# Editing a minibinder against ClpS

The starting design was an 80-residue minibinder with three helices. It sat with its N-terminus tucked against the target and its second and third helices lying across the adjoining surface. That target was the ATP-dependent Clp protease adapter protein ClpS, from an unclassified Alkalinema.

Target sequence: MAVETIEQRSTSRQLAPKYRVLLYNDPFNTMEYVVQTLMHTVPSLTQPQAVSIMMEAHTNGQALVITCALEPAEFYSEMLKQHGLESTIEPDN

Starting binder sequence: FGMKVLFDRFERDHPDNEEGMREAREVRAEHQRGMAPLMAAFKATGSSMTISEIVREMDKVFAKHKAKEMRVVERARREA

A model of the two together, with the target as the first chain:
């Protein structure tokens, strides 16, 4: 019954990959522009979160912006790049 | 809004300058320690600071350490 064999559905849900969107610091953009761009591009970020991300990237060279599914991660990273910031994505595993 | 480009250039151009690399790491570590109280204060106040106020405080910390970082890079170039 339980079949299934297709348990694979529950395991595939556990295997749904997530991706980290990373922001890197740069000498060209202002701190304020970075915060504004993060909030505009990634609407789920609050202002305190965007400031914290900016501060972390400034201090450590890079920061995690958000972890999400591949398609949103690609969209966010591409929008950050189009706004002149440096960004990549990487698997969260 | 950061010095990553300068440090990446230094590491590329002077890979054998172990003392210069150590000094750069120490300056970076000091900058991180200088930022820690500001980051903690921001977290504790629940973001009551304006973006302009935060940027102003970050600029003070950054300016102090930017000059040190530049001196380290320049000294390493001279000694390499």
């Amino acid at each position: 019954m339980a079949v299934e064999t297709i348990e694979q559905r529950s395991t595939s849900r556990q295997l749904a990959p997530k991706y980290r969107v990373l922001l890197y610091n740069d000498p060209f953009n202002t701190m304020e522009y970075v915060v504004q761009t993060l909030m505009h591009t990634v609407p789920s970020l609050t202002q305190p979160q965007a400031v914290s991300i900016m501060m972390e990237a400034h201090t450590n060279g890079q920061a995690l912006v958000i972890t999400c599914a591949l398609e949103p991660a690609e969209f966010y990273s591409e929008m950050l790049k189009q706004h002149g910031l440096e960004s990549t994505i990487e698997p969260d595993n | 809004f950061g010095m990553k480009v300068l440090f990446d250039r230094f590491e590329r151009d002077h890979p054998d300058n172990e003392e210069g690399m150590r000094e750069a790491r120490e300056v970076r570590a000091e900058h991180q320690r200088g930022m820690a109280p500001l980051m903690a204060a921001f977290k504790a106040t629940g973001s009551s600071m304006t973006i302009s106020e935060i940027v102003r405080e970050m600029d003070k910390v950054f300016a102090k350490h930017k000059a040190k970082e530049m001196r380290v890079v320049e000294r390493a170039r001279r000694e390499a």

Every complex here was modeled and every binding outcome predicted, with nothing measured.

Binder F1 nestled among target N25, D26, M31, V34, M54, A57 and H58, while its backbone hydrogen-bonded to target D26, N29 and H58. Along the helices, binder L38, M39, F42, I54 and M58 gathered around target M55. Each trial edited the best design so far, which we will call the parent sequence.

## Trial 1: H14F

Here we examined H14F, and it greatly enhanced predicted binding. Neither the histidine nor the phenylalanine at this binder loop position kept steady contact with the target. An effect on the binder's own fold was possible, but the contacts did not explain the gain. H14F was carried forward.

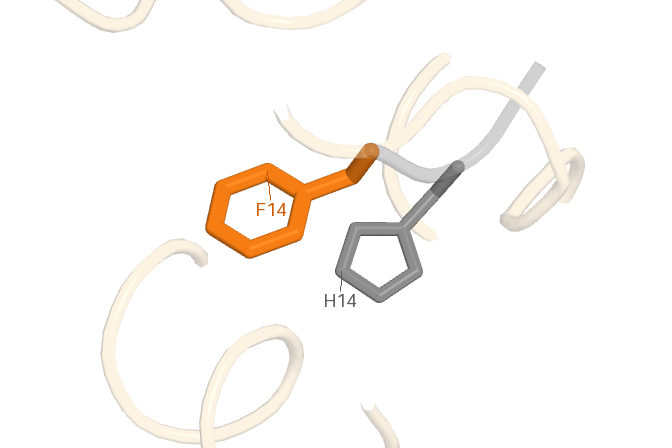
Binder edit H14F, with the old side chain gray and the new one orange; target residues, blue in close-ups, were too distant to draw. Here and below, any dashes link polar atoms that lie close in one sampled model; only those that persist from model to model count as bonds in the text.

## Trial 2: H31Y

The H31Y variant had far lower predicted affinity than the parent sequence. In helix 2, both histidine and tyrosine lay against target H58 and hydrogen-bonded to it. However, binder M35 lost its contact with that residue, while binder I51 gained one with target V35. The larger ring may have disturbed its neighbors' fit, and the edit was dropped.

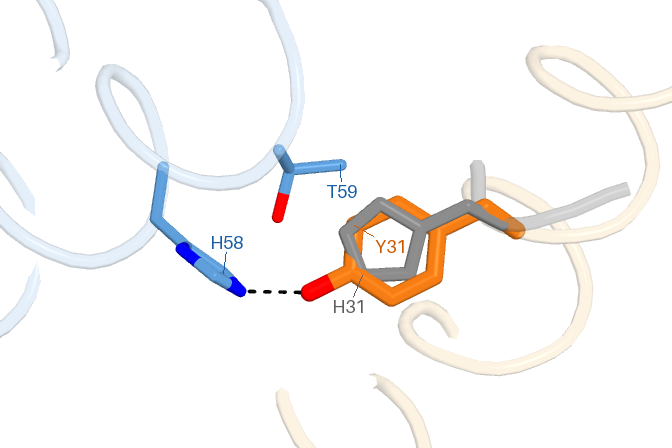
Binder edit H31Y beside target H58 and T59.

## Trial 3: R28L

For predicted binding, R28L was strongly detrimental. Neither side chain at this helix 2 position touched the target consistently, yet hydrogen bonds changed elsewhere. Binder G2 lost its backbone bond to target D26, binder Q32 lost its bond to target N60, and the backbone bond to target H58 passed from binder F1 to G2. The arginine, which stayed, may have supported the interface indirectly.

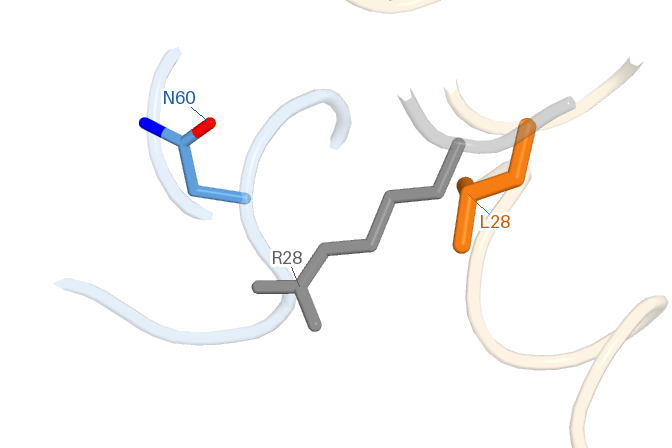
Binder edit R28L near target N60.

## Trial 4: F62W

With F62W, modeled binding was greatly enhanced. In helix 3, the phenylalanine had rested against target H58, whereas the tryptophan lay against target M31. A broad indole ring pairs well with methionine's polarizable side chain, which may have outweighed the packing lost between binder H31 and target H58 and between binder S47 and target P48. F62W joined H14F in the parent sequence.

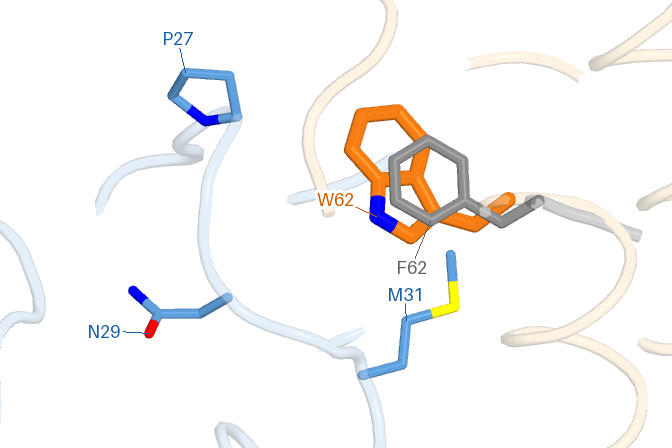
Binder edit F62W with target P27, N29 and M31, the old binder overlaid on the new pose.

## Trial 5: V5H

The V5H variant came out lower in predicted affinity. Valine in helix 1 had touched target N25, and histidine met target P27 instead. Binder R28 gained a hydrogen bond to the target N60 backbone, and binder H31 gained packing against target H58. Even so, the compact valine seemed better suited to this target loop and was retained.

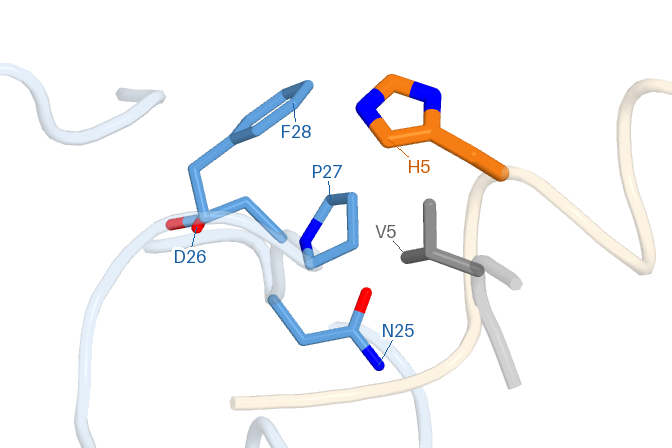
Binder edit V5H beside target N25, D26, P27 and F28.

## Trial 6: F1M

F1M was highly detrimental to computed binding. Phenylalanine had occupied the pocket lined by target M31, V34 and M54, with backbone hydrogen bonds to target D26 and N29. Methionine touched only target F28, and the pose shifted, with binder D8 now bonding to target N25. A flexible hydrophobic chain apparently could not replace the ring, so F1 stayed.

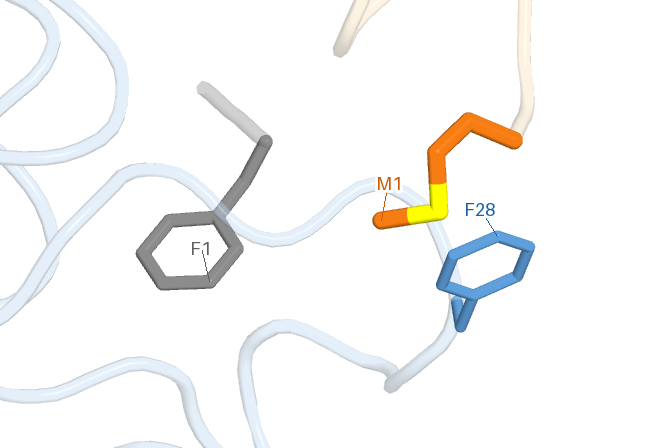
Binder edit F1M with target F28, the old binder overlaid on the new pose.

## Trial 7: V72I

Next came V72I, which left predicted binding essentially unaffected. Neither residue at this helix 3 position had a lasting target contact. That was consistent with a mild exchange between branched hydrophobic side chains outside the interface. The parent sequence kept valine.

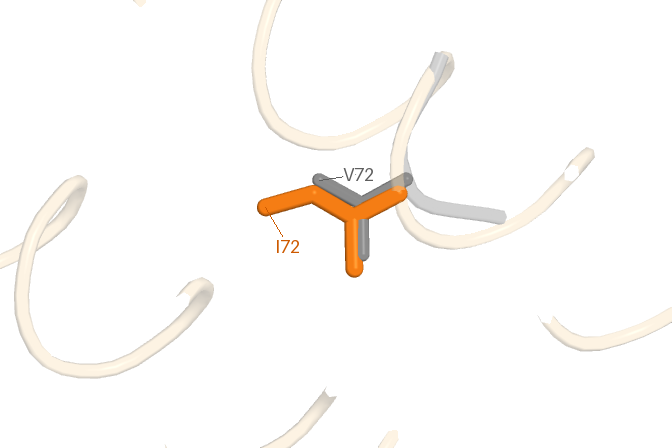
Binder edit V72I, with no target residue near enough to draw.

## Trial 8: M39V

The M39V variant had lower modeled affinity than the parent sequence. Both residues reached target M55 from helix 2, and binder H31 and S47 gained packing against target H58 and P48, respectively. The contacts therefore offered no clear cause. Valine's shorter reach or weaker preference for helices may have mattered, and the edit was set aside.

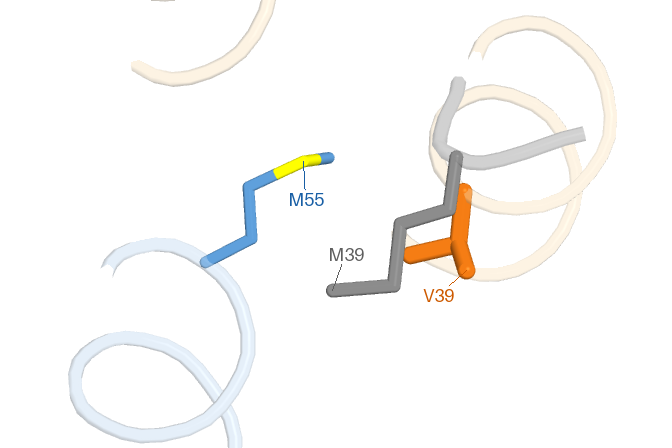
Binder edit M39V with target M55, the old binder superimposed on the new pose.

## Trial 9: H31Y

H31Y, now tried with binder W62 present, was again strongly detrimental to predicted binding. Tyrosine preserved the hydrogen bond to target H58 and added packing there, but binder V55 lost contact with target E32. Its poor showing in both backgrounds suggested that this site suited the smaller histidine, which remained.

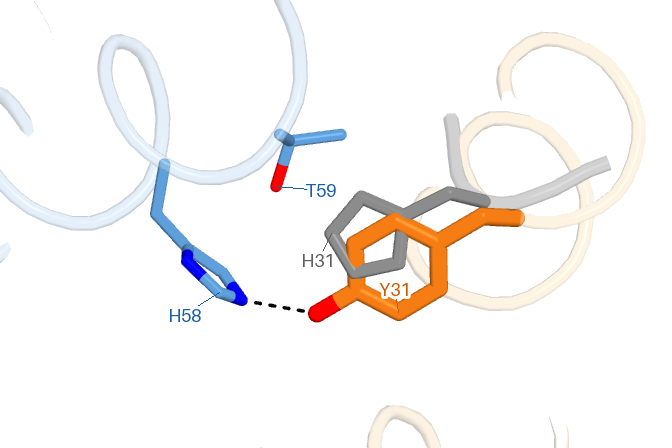
Binder edit H31Y with target H58 and T59, the old binder overlaid on the new pose.

## Trial 10: G2I

Here the edit was G2I, and predicted binding was diminished. Glycine's backbone had hydrogen-bonded to target N25 and D26, whereas isoleucine simply leaned on target P27. Next door, binder F1 lost its packing with target D26 and V34 and its backbone bond to target N29. Glycine's small size and flexibility probably helped seat the N-terminus, and it was kept.

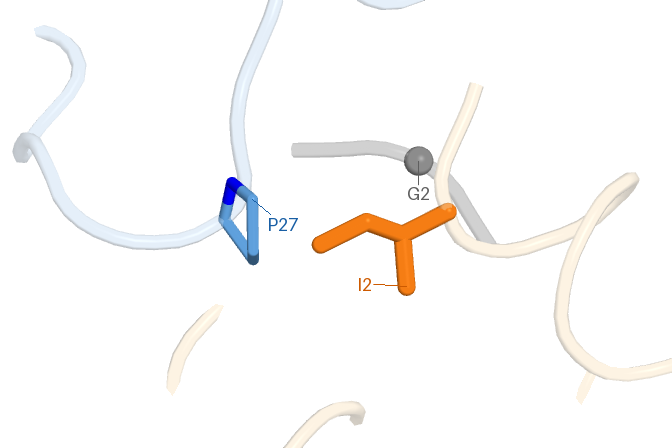
Binder edit G2I with target P27, the old binder superimposed on the new pose.

## Trial 11: F1R

The F1R variant fell far below the parent sequence in predicted affinity. Arginine gave up phenylalanine's pocket contacts and backbone bonds, touching only target F28 in a shifted pose. A hydrogen bond from binder D8 to target N25 appeared again. Charge is costly to bury, but methionine's similar behavior pointed to the missing ring as the shared problem. The edit was discarded.

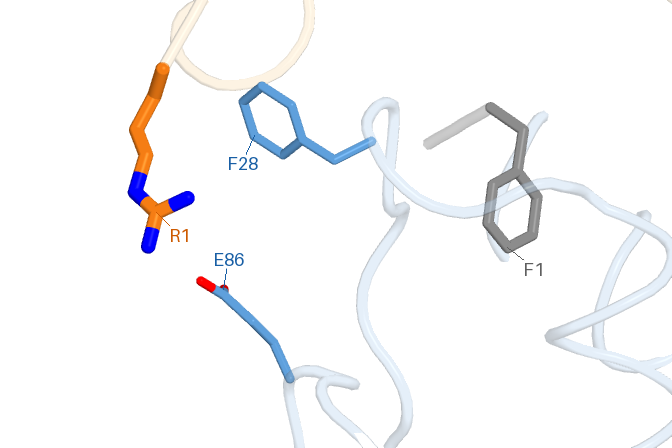
Binder edit F1R with target F28 and E86, the old binder overlaid on the new pose.

## Trial 12: F1I

For modeled binding, F1I was severely detrimental. The binder moved, and isoleucine held no persistent contact with the target. With flexible, charged and branched replacements all losing the pocket, the likely preference was for phenylalanine's flat aromatic shape. F1 stayed.

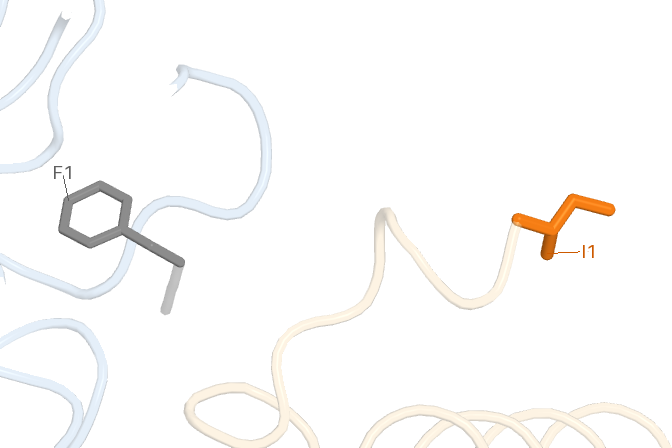
Binder edit F1I, the old binder overlaid on the new pose, with no target residue close enough to show.

## Trial 13: L6N

We turned to L6N, which sharply diminished predicted binding. Leucine in helix 1 had made no steady target contact, and asparagine only grazed target Y24, N25 and E86. These contacts did little to explain the drop. Leucine may have supported the binder's own hydrophobic packing, and it was retained.

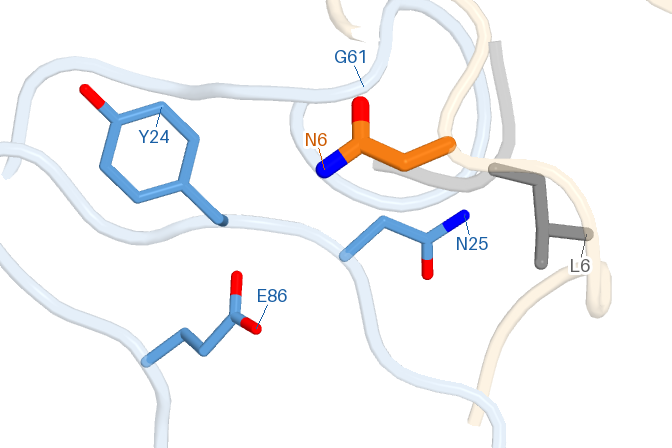
Binder edit L6N with target Y24, N25, G61 and E86, the old binder superimposed on the new pose.

## Trial 14: M58I

Computed affinity was lower for the M58I variant. From helix 3, methionine had touched target M31 and M55. Isoleucine kept the first contact but exchanged the second for target M54 and H58. The unbranched chain may have fitted more comfortably between the target's methionines, and the edit was not adopted.

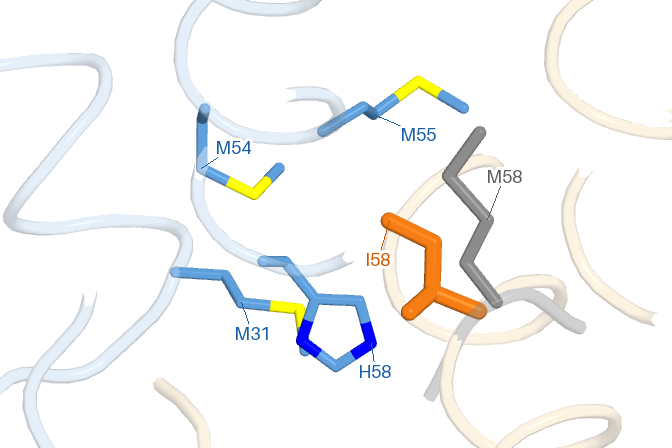
Binder edit M58I with target M31, M54, M55 and H58, the old binder overlaid on the new pose.

## Trial 15: D59M

D59M was strongly detrimental to predicted binding. Aspartate in helix 3 had touched target T30 and M31 and hydrogen-bonded to the backbone of target M31 and E32. Methionine lay against all three and removed the negative charge near target E32, but lost those bonds. They apparently mattered more than charge relief or extra packing, so aspartate stayed.

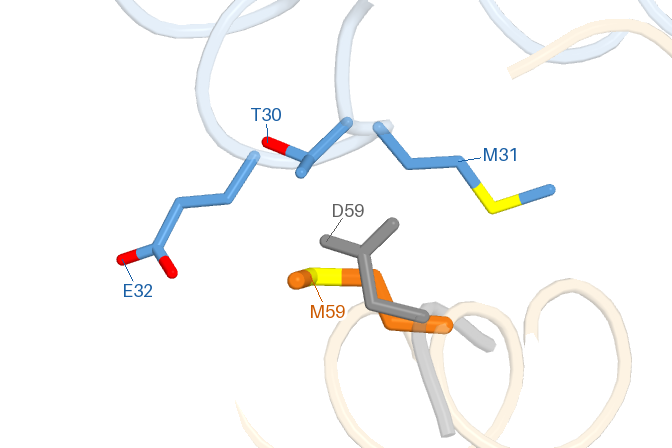
Binder edit D59M beside target T30, M31 and E32.

## Trial 16: K66W

With K66W, modeled binding was greatly diminished. Lysine had reached from helix 3 to hydrogen-bond with the backbone of target P27, while tryptophan found no lasting contact. A long, flexible donor seemed to suit that loop carbonyl better than a bulky ring, and lysine was kept.

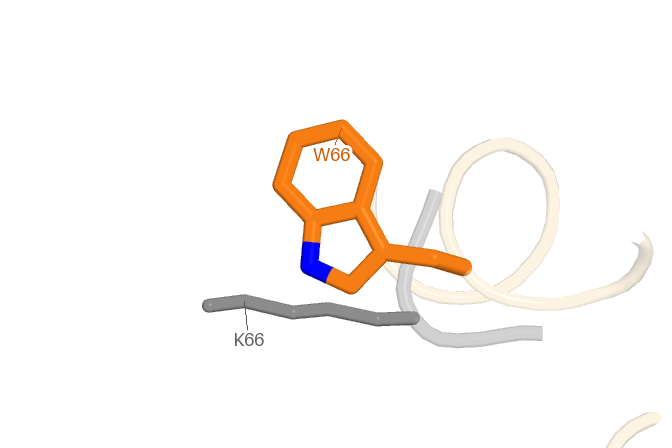
Binder edit K66W, the old binder superimposed on the new pose, with no target residue within drawing distance.

## Trial 17: K43F

The K43F variant had predicted affinity similar to that of the parent sequence. Lysine in helix 2 had not engaged the target steadily, whereas phenylalanine reached target M55. Binder M39, F42 and M58 already touched that methionine, so another partner may have added little. The edit was not carried forward.

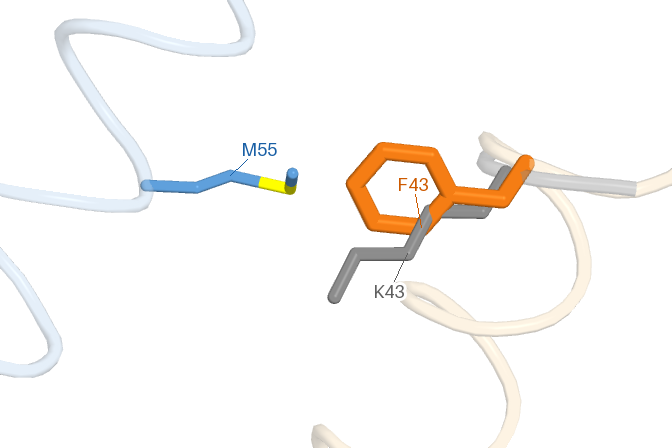
Binder edit K43F beside target M55.

## Trial 18: L6F

For predicted binding, L6F was detrimental. Neither residue held a steady target contact, and a new contact between binder S47 and target P48, also seen with L6N, did not explain the decline. Together, the two edits suggested that both hydrophobicity and shape mattered here, perhaps within the binder itself. Leucine remained.

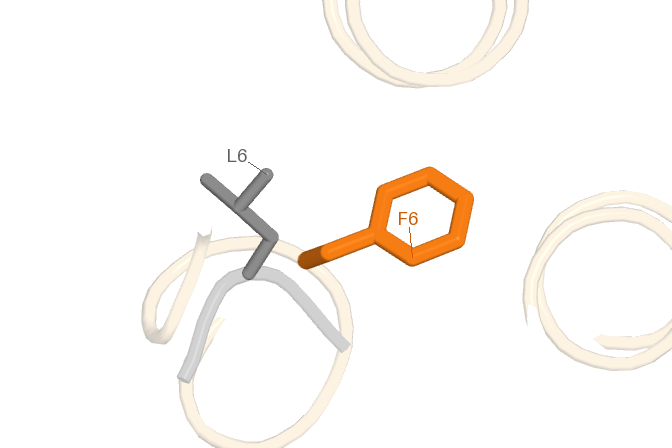
Binder edit L6F, the old binder overlaid on the new pose, with no target residue near enough to draw.

## The best design: H14F/F62W

The best design carried H14F/F62W. Its predicted binding was far better than that of the starting design, and its interface was modeled with confidence.

Final binder sequence: FGMKVLFDRFERDFPDNEEGMREAREVRAEHQRGMAPLMAAFKATGSSMTISEIVREMDKVWAKHKAKEMRVVERARREA

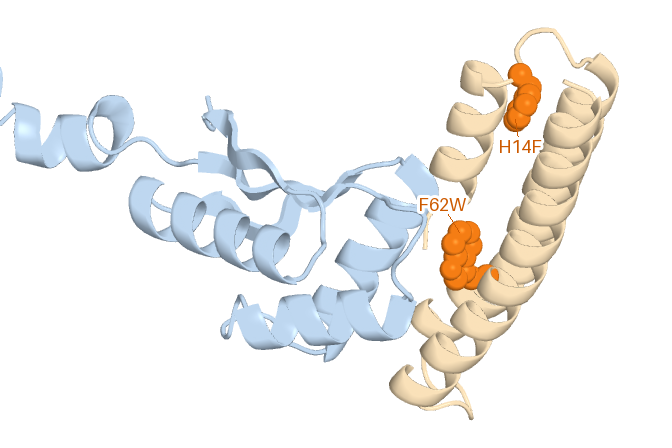
The whole final complex, with the target pale blue, the binder pale orange and the H14F/F62W side chains as orange spheres.

So what did this target want from a binder? The predictions favored an N-terminal phenylalanine in the pocket around target M31, V34 and M54, followed by glycine, with their backbones bonding to the target loop at N25, D26 and N29. Compact binder V5 suited the edge of that loop.

Beyond the pocket, they favored tryptophan at binder position 62 against target M31, and methionine over branched replacements at binder positions 39 and 58. Binder M35, F42, I51 and V55 extended the hydrophobic surface, though they were never edited. The preferred polar partners were binder H31 for target H58, binder D59 for the backbone of target M31 and E32, and binder K66 for the backbone of target P27. Binder F14, L6 and R28 were also favored over the alternatives tried, for reasons direct contacts did not reveal.

The predictions argued against replacing binder F1, enlarging binder G2 or H31, and trading hydrogen bonds to the target's backbone for hydrophobic bulk.